# Fitting a nanobody to an acidic patch on AllR

How does a protein grip a surface that is rich in negative charge? Carboxylates are comfortable in water, and a binder that covers them generally has to repay the lost solvation with hydrogen bonds or salt bridges. Our site, on the HTH-type transcriptional repressor AllR from Pseudomonadota, poses this problem: it is mostly helical, with glutamates and an aspartate set among hydrophobic side chains.

Target sequence: MQGDKKSNSPDSKLAKAVKESKAPAISRAAAILRLLGKSDAPLPLQSIARTLDLVPSTCLYVLRALVAEELVAFDADTKRYSLEAGVLSLARNWLRRDQFNDVAQPILDRLSRTYDVTTLGVNMLGLDHMIVVAAAQSNNNFHLSAQIGSRFPALISATGRCIAAFGEYSLDDLQQRFETLRWDEPPTFEQWLEQVEQAKVNGYAIDEGNYISGVTVLSAPVWKTPTKLSHALVAVGLSSAIRRTDVEELKKALVSSAKALTNQLCGKE

Starting nanobody (VHH) sequence: QVQLQESGGGLVQAGGSLRLSCAVSGISVSDANSYWYRQAPGKQRELVAIIFATGRKMYADSAKGRFTISRDNTKNTVYLQMDNLKPEDTAVYYCNARLNKQSYWGQGTQVTVSS

All structures and binding effects here come from computation, not measurement. Residues are numbered sequentially along each chain, without an antibody numbering scheme.

In the starting model, the nanobody's Leu47, Ile50 and Met58 gather around the target's Leu171, while its Phe52 lies against Leu193 and Glu197. The binder's Tyr37, Thr54, Arg56 and Arg98 supply polar partners for the target's glutamates. Each round tests a substitution in the nanobody against the baseline, the best design so far.

## Round 1: R98N

What happens when Arg98 in CDR3 becomes a neutral asparagine?

Result: The substitution is predicted to be tolerated, and the baseline stays.

Arg98 rests against the target's Glu190 and forms a salt bridge with Glu194. The shorter Asn98 only grazes Glu190, and the binder's Arg56 also loses its packing against Glu197. The salt bridge appears dispensable, perhaps because exposed ion pairs compete with water.

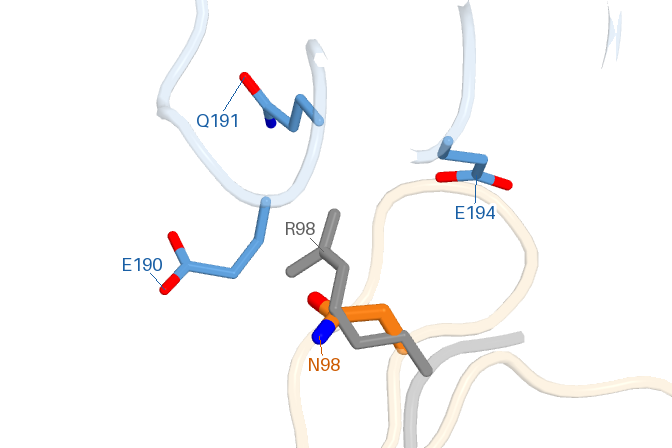
R98N near Glu190, Gln191 and Glu194, with the old side chain gray, the new one orange and target residues blue. In every panel, a dashed line is a polar contact in that particular model; some don't hold up in repeat predictions, and the text doesn't count them.

## Round 2: M58F

How does phenylalanine fare in place of Met58 in CDR2?

Result: Computed binding goes down sharply.

Met58 nestles against the target's Leu171, whereas the variant cannot be placed on the target with confidence. A rigid ring may be unable to fit where a flexible methionine does.

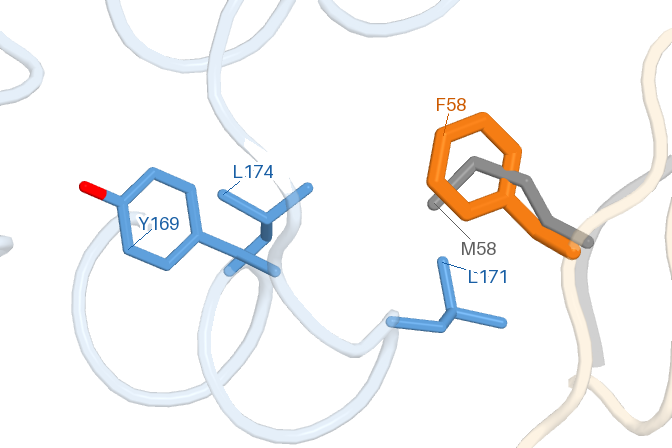
M58F beside the target's Tyr169, Leu171 and Leu174.

## Round 3: R98K

What about lysine at position 98 in CDR3?

Result: This substitution is predicted to be severely damaging.

No dependable binding arrangement emerges, although lysine keeps the charge that arginine offers the target's Glu194. Since asparagine is tolerated, losing arginine's contacts cannot be the whole story, and the cause remains unclear.

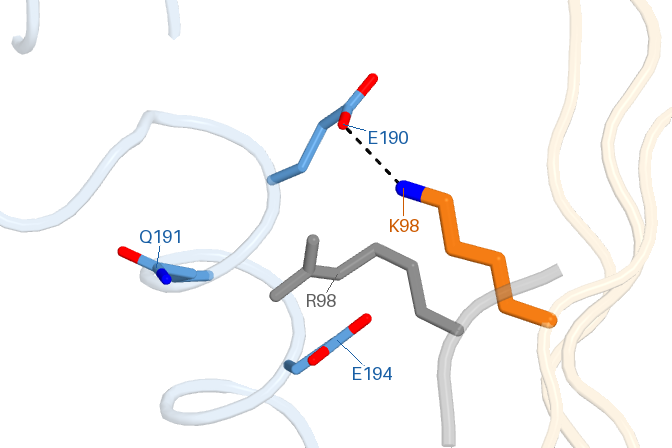
R98K with the target's Glu190, Gln191 and Glu194.

## Round 4: F52L

What follows from exchanging Phe52 in CDR2 for leucine?

Result: The modelled interface deteriorates badly.

Phe52 lies across the target's Leu193 and Glu197. With leucine, the nanobody's placement becomes uncertain, suggesting that hydrophobicity alone is insufficient without the ring's broad, flat face.

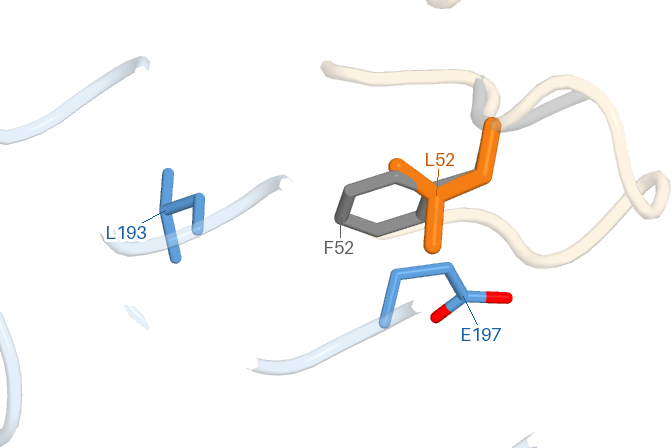
F52L laid onto the earlier design's pose, beside the target's Leu193 and Glu197.

## Round 5: T54K

How does the design respond to lysine in place of Thr54 in CDR2?

Result: Computed binding is essentially unchanged, so threonine stays.

Thr54 sits against the target's Glu197 and hydrogen-bonds to it. Lys54 merely brushes Glu197 and Val201, forming no salt bridge. The hydrogen bond seems expendable, and a nearby positive charge brings no evident gain.

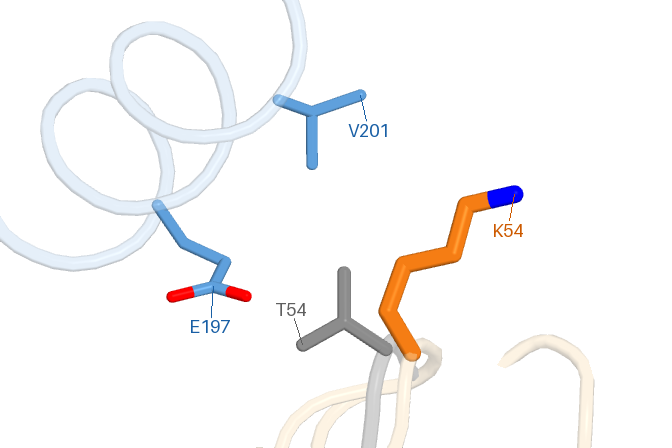
T54K near the target's Glu197 and Val201.

## Round 6: I50L

Does it matter if Ile50 in CDR2 becomes its isomer, leucine?

Result: The modelled interface improves, and I50L joins the baseline.

Both side chains touch the target's Leu171, and the binder's Arg56 actually loses some packing against Glu197, so the contacts do not explain the gain. Moving the branch one carbon farther from the backbone may allow a more comfortable fit.

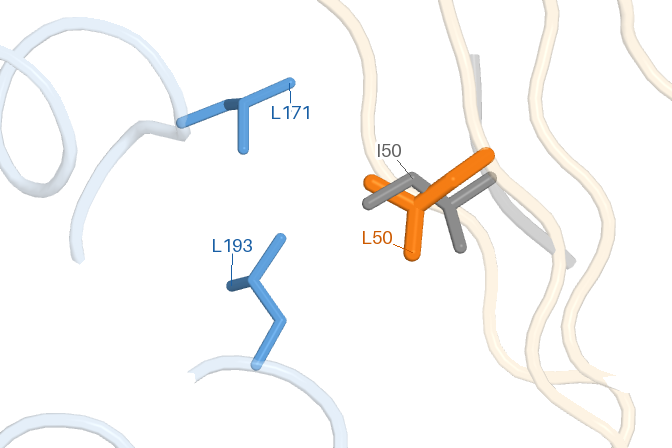
I50L with the target's Leu171 and Leu193.

## Round 7: T54Y

What does tyrosine do at position 54 in CDR2?

Result: It is expected to hurt binding greatly.

Threonine's hydrogen bond to the target's Glu197 gives way to a complex that cannot be modelled reliably. Lysine gives up that bond without a predicted penalty, so the likelier problem is the bulk and stiffness of the ring.

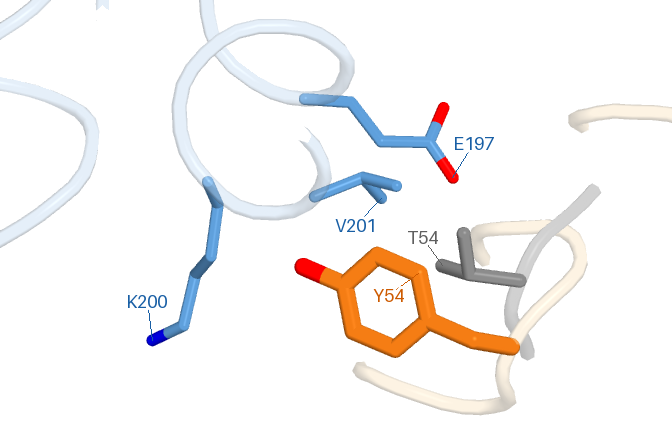
T54Y beside the target's Glu197, Lys200 and Val201.

## Round 8: K101N

What is the effect of replacing Lys101 in CDR3 with asparagine?

Result: Computed binding goes up, and K101N is carried forward alongside I50L.

Lys101 has no lasting contact with the target, but Asn101 hydrogen-bonds to Gln191. Amides can both donate and accept hydrogen bonds, which makes them natural partners, and this pairing plausibly accounts for the gain.

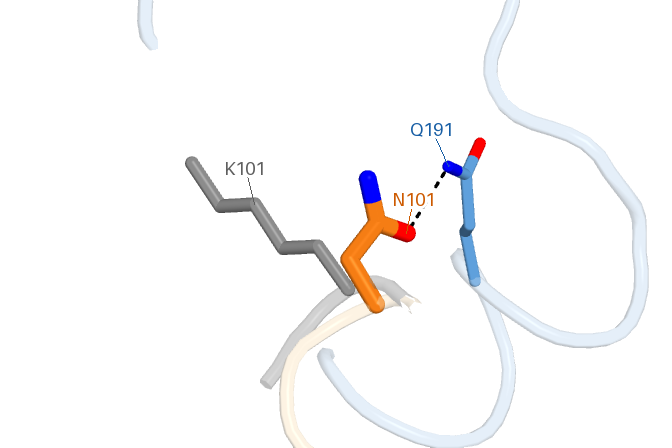
K101N next to the target's Gln191.

## Round 9: N101V

How does valine compare with the new Asn101 in CDR3?

Result: The substitution is predicted to be damaging.

Valine has no polar group to offer the target's Gln191 and makes no persistent contact. Elsewhere, the binder's Tyr35 gains a hydrogen bond to Glu194, which apparently fails to compensate.

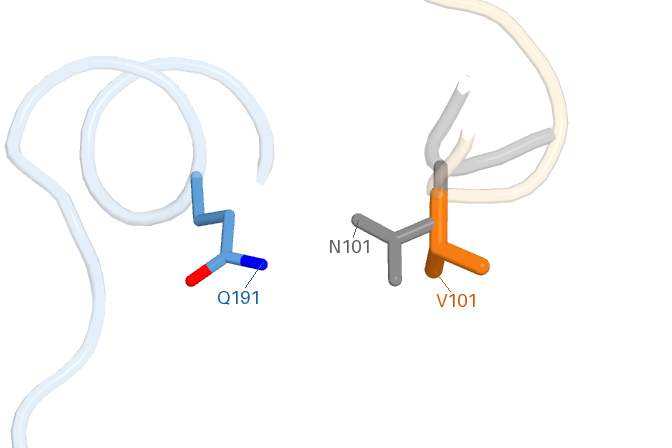
N101V near the target's Gln191.

## Round 10: N101G

And if position 101 becomes glycine, with no side chain?

Result: Computed binding goes down, so asparagine remains.

The hydrogen bond to the target's Gln191 disappears, with nothing in its place. Lysine, valine and glycine differ widely, yet all lack this bond and all trail asparagine in the predictions, supporting the idea that the bond matters.

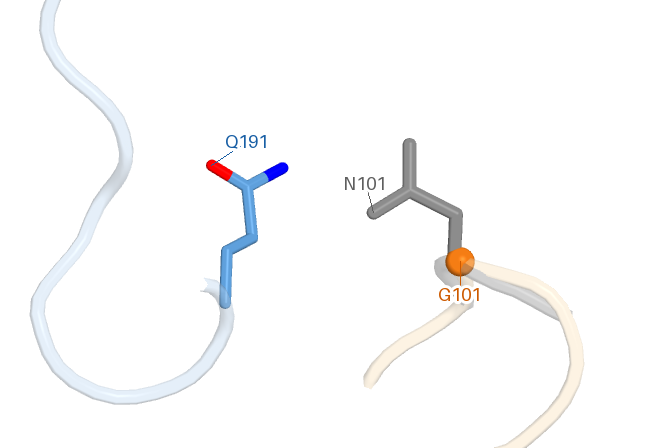
N101G near the target's Gln191.

## Round 11: R56D

What comes of reversing the charge of Arg56 in CDR2?

Result: The modelled interface deteriorates steeply.

In the baseline model for this comparison, Arg56 leans on the target's Glu197 and Lys200 and forms a salt bridge with Glu197. Asp56 pairs with Lys200 instead, but presses its own negative charge against Glu197. Repulsion and the loss of the original pairing probably outweigh the new bridge.

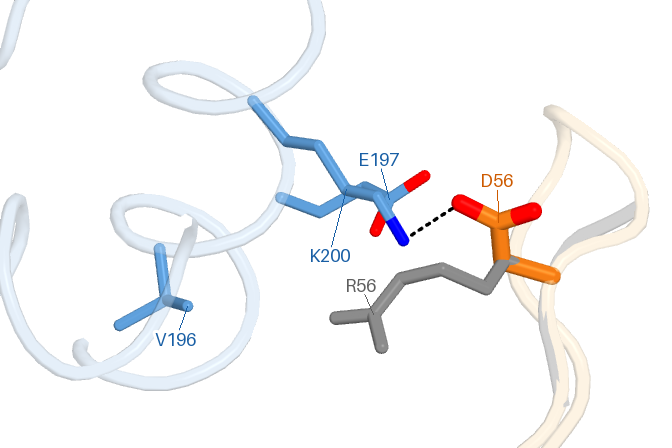
R56D with the target's Val196, Glu197 and Lys200.

## Round 12: F52P

How does proline perform in place of Phe52 in CDR2?

Result: A large drop in computed binding follows.

The variant has no convincing docked position. Proline removes the aromatic surface that meets the target's Leu193 and Glu197, and its constrained backbone may also distort the loop.

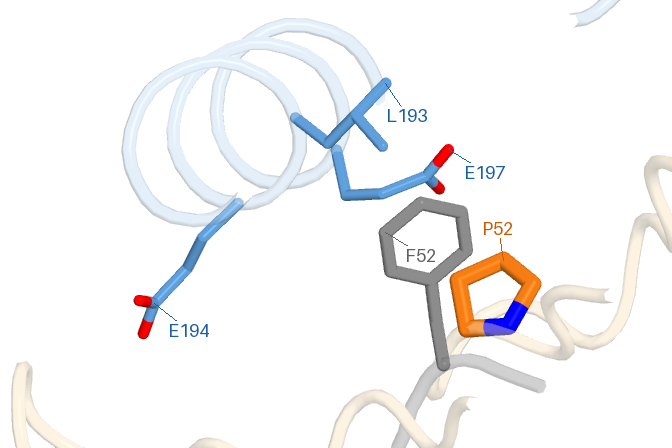
F52P beside the target's Leu193, Glu194 and Glu197.

## Round 13: Y35F

What if Tyr35 in CDR1 loses its hydroxyl to become phenylalanine?

Result: The substitution is predicted to be advantageous, and the baseline now carries Y35F/I50L/K101N.

Either ring rests against the target's Glu190. The difference appears nearby, where the binder's Asn33 now touches Glu194 and hydrogen-bonds to it. Removing the hydroxyl may let Asn33 settle against the helix, making the benefit indirect.

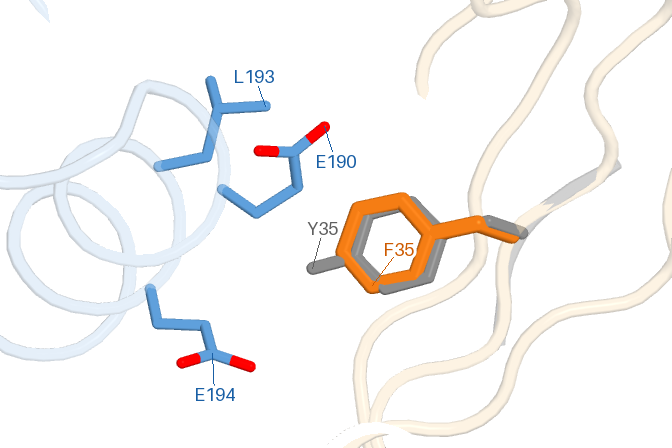
Y35F with the target's Glu190, Leu193 and Glu194.

## Round 14: D31E

Does lengthening Asp31 in CDR1 to glutamate make a difference?

Result: The change is predicted to be tolerated without clear benefit, and aspartate is kept.

Neither residue consistently reaches the target. A swap that preserves charge away from the interface probably has little to alter.

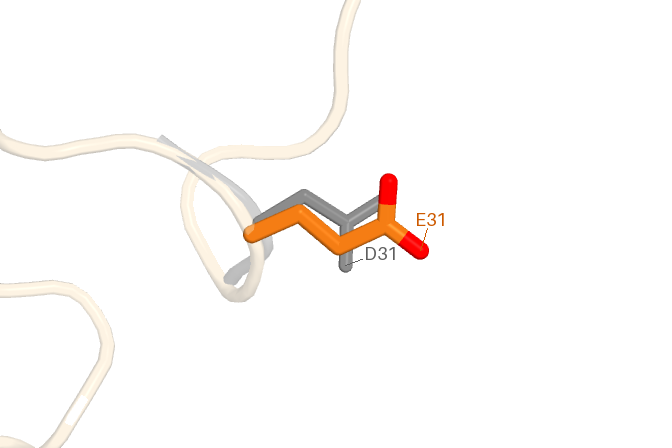
D31E, with no target residue close enough to be drawn.

## Round 15: F52H

What happens with histidine at position 52 in CDR2?

Result: Binding is expected to suffer heavily, and the baseline stands.

As with leucine and proline, the model finds no trustworthy placement. Histidine is aromatic but smaller and more polar than phenylalanine, so it is probably a poor cover for the target's Leu193 and the hydrocarbon stem of Glu197.

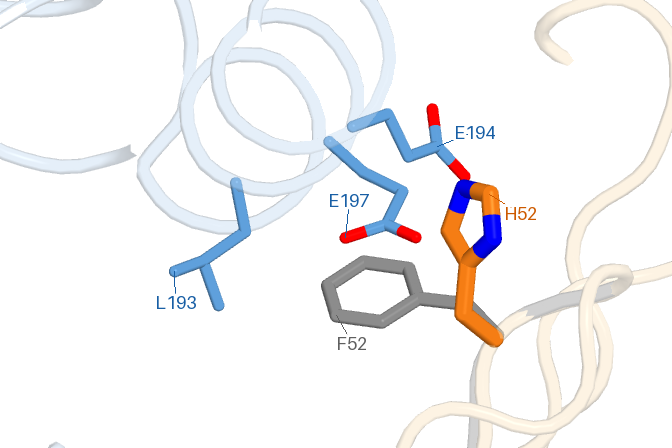
F52H laid onto the earlier design's pose, beside the target's Leu193, Glu194 and Glu197.

## The final design

The best design is Y35F/I50L/K101N. Its computed binding is far above that of the starting nanobody and its interface is modelled with confidence, though whether it really binds is unknown.

Final sequence: QVQLQESGGGLVQAGGSLRLSCAVSGISVSDANSFWYRQAPGKQRELVALIFATGRKMYADSAKGRFTISRDNTKNTVYLQMDNLKPEDTAVYYCNARLNNQSYWGQGTQVTVSS

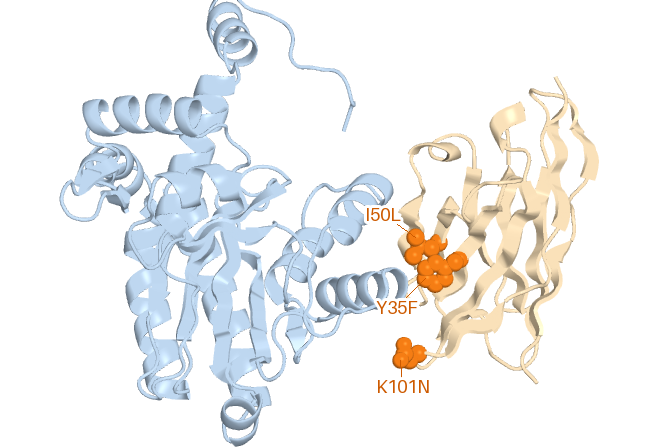
The final complex, with the target pale blue, the binder pale orange and the side chains that differ from the start as orange spheres.

## What this target wants from a binder

The predictions favor closely fitted hydrophobic contacts accompanied by well-placed polar groups. Around the target's Leu171, the binder uses Leu47, Leu50 and Met58, with leucine preferred to isoleucine at 50 and methionine to phenylalanine at 58. Over Leu193 and Glu197, the predictions strongly favor Phe52 over every replacement tried.

For polar contacts, they favor Arg56 opposite the target's Glu197 and Asn101 opposite Gln191. Phe35 is preferred beside Glu190, possibly because it lets the binder's Asn33 engage Glu194. The framework's Tyr37 hydrogen-bonds to Glu190, and Asp61 makes a backbone hydrogen bond with Asp172 despite their like charges, although neither position is tested.

The binder's Thr54 and Arg98 each tolerate a replacement in the models, but tyrosine at 54 and lysine at 98 are to be avoided, as is aspartate at 56. Simply adding positive charge is not a strategy these predictions support: the gains come from neutral side chains that appear to suit the local shape and hydrogen-bonding partners.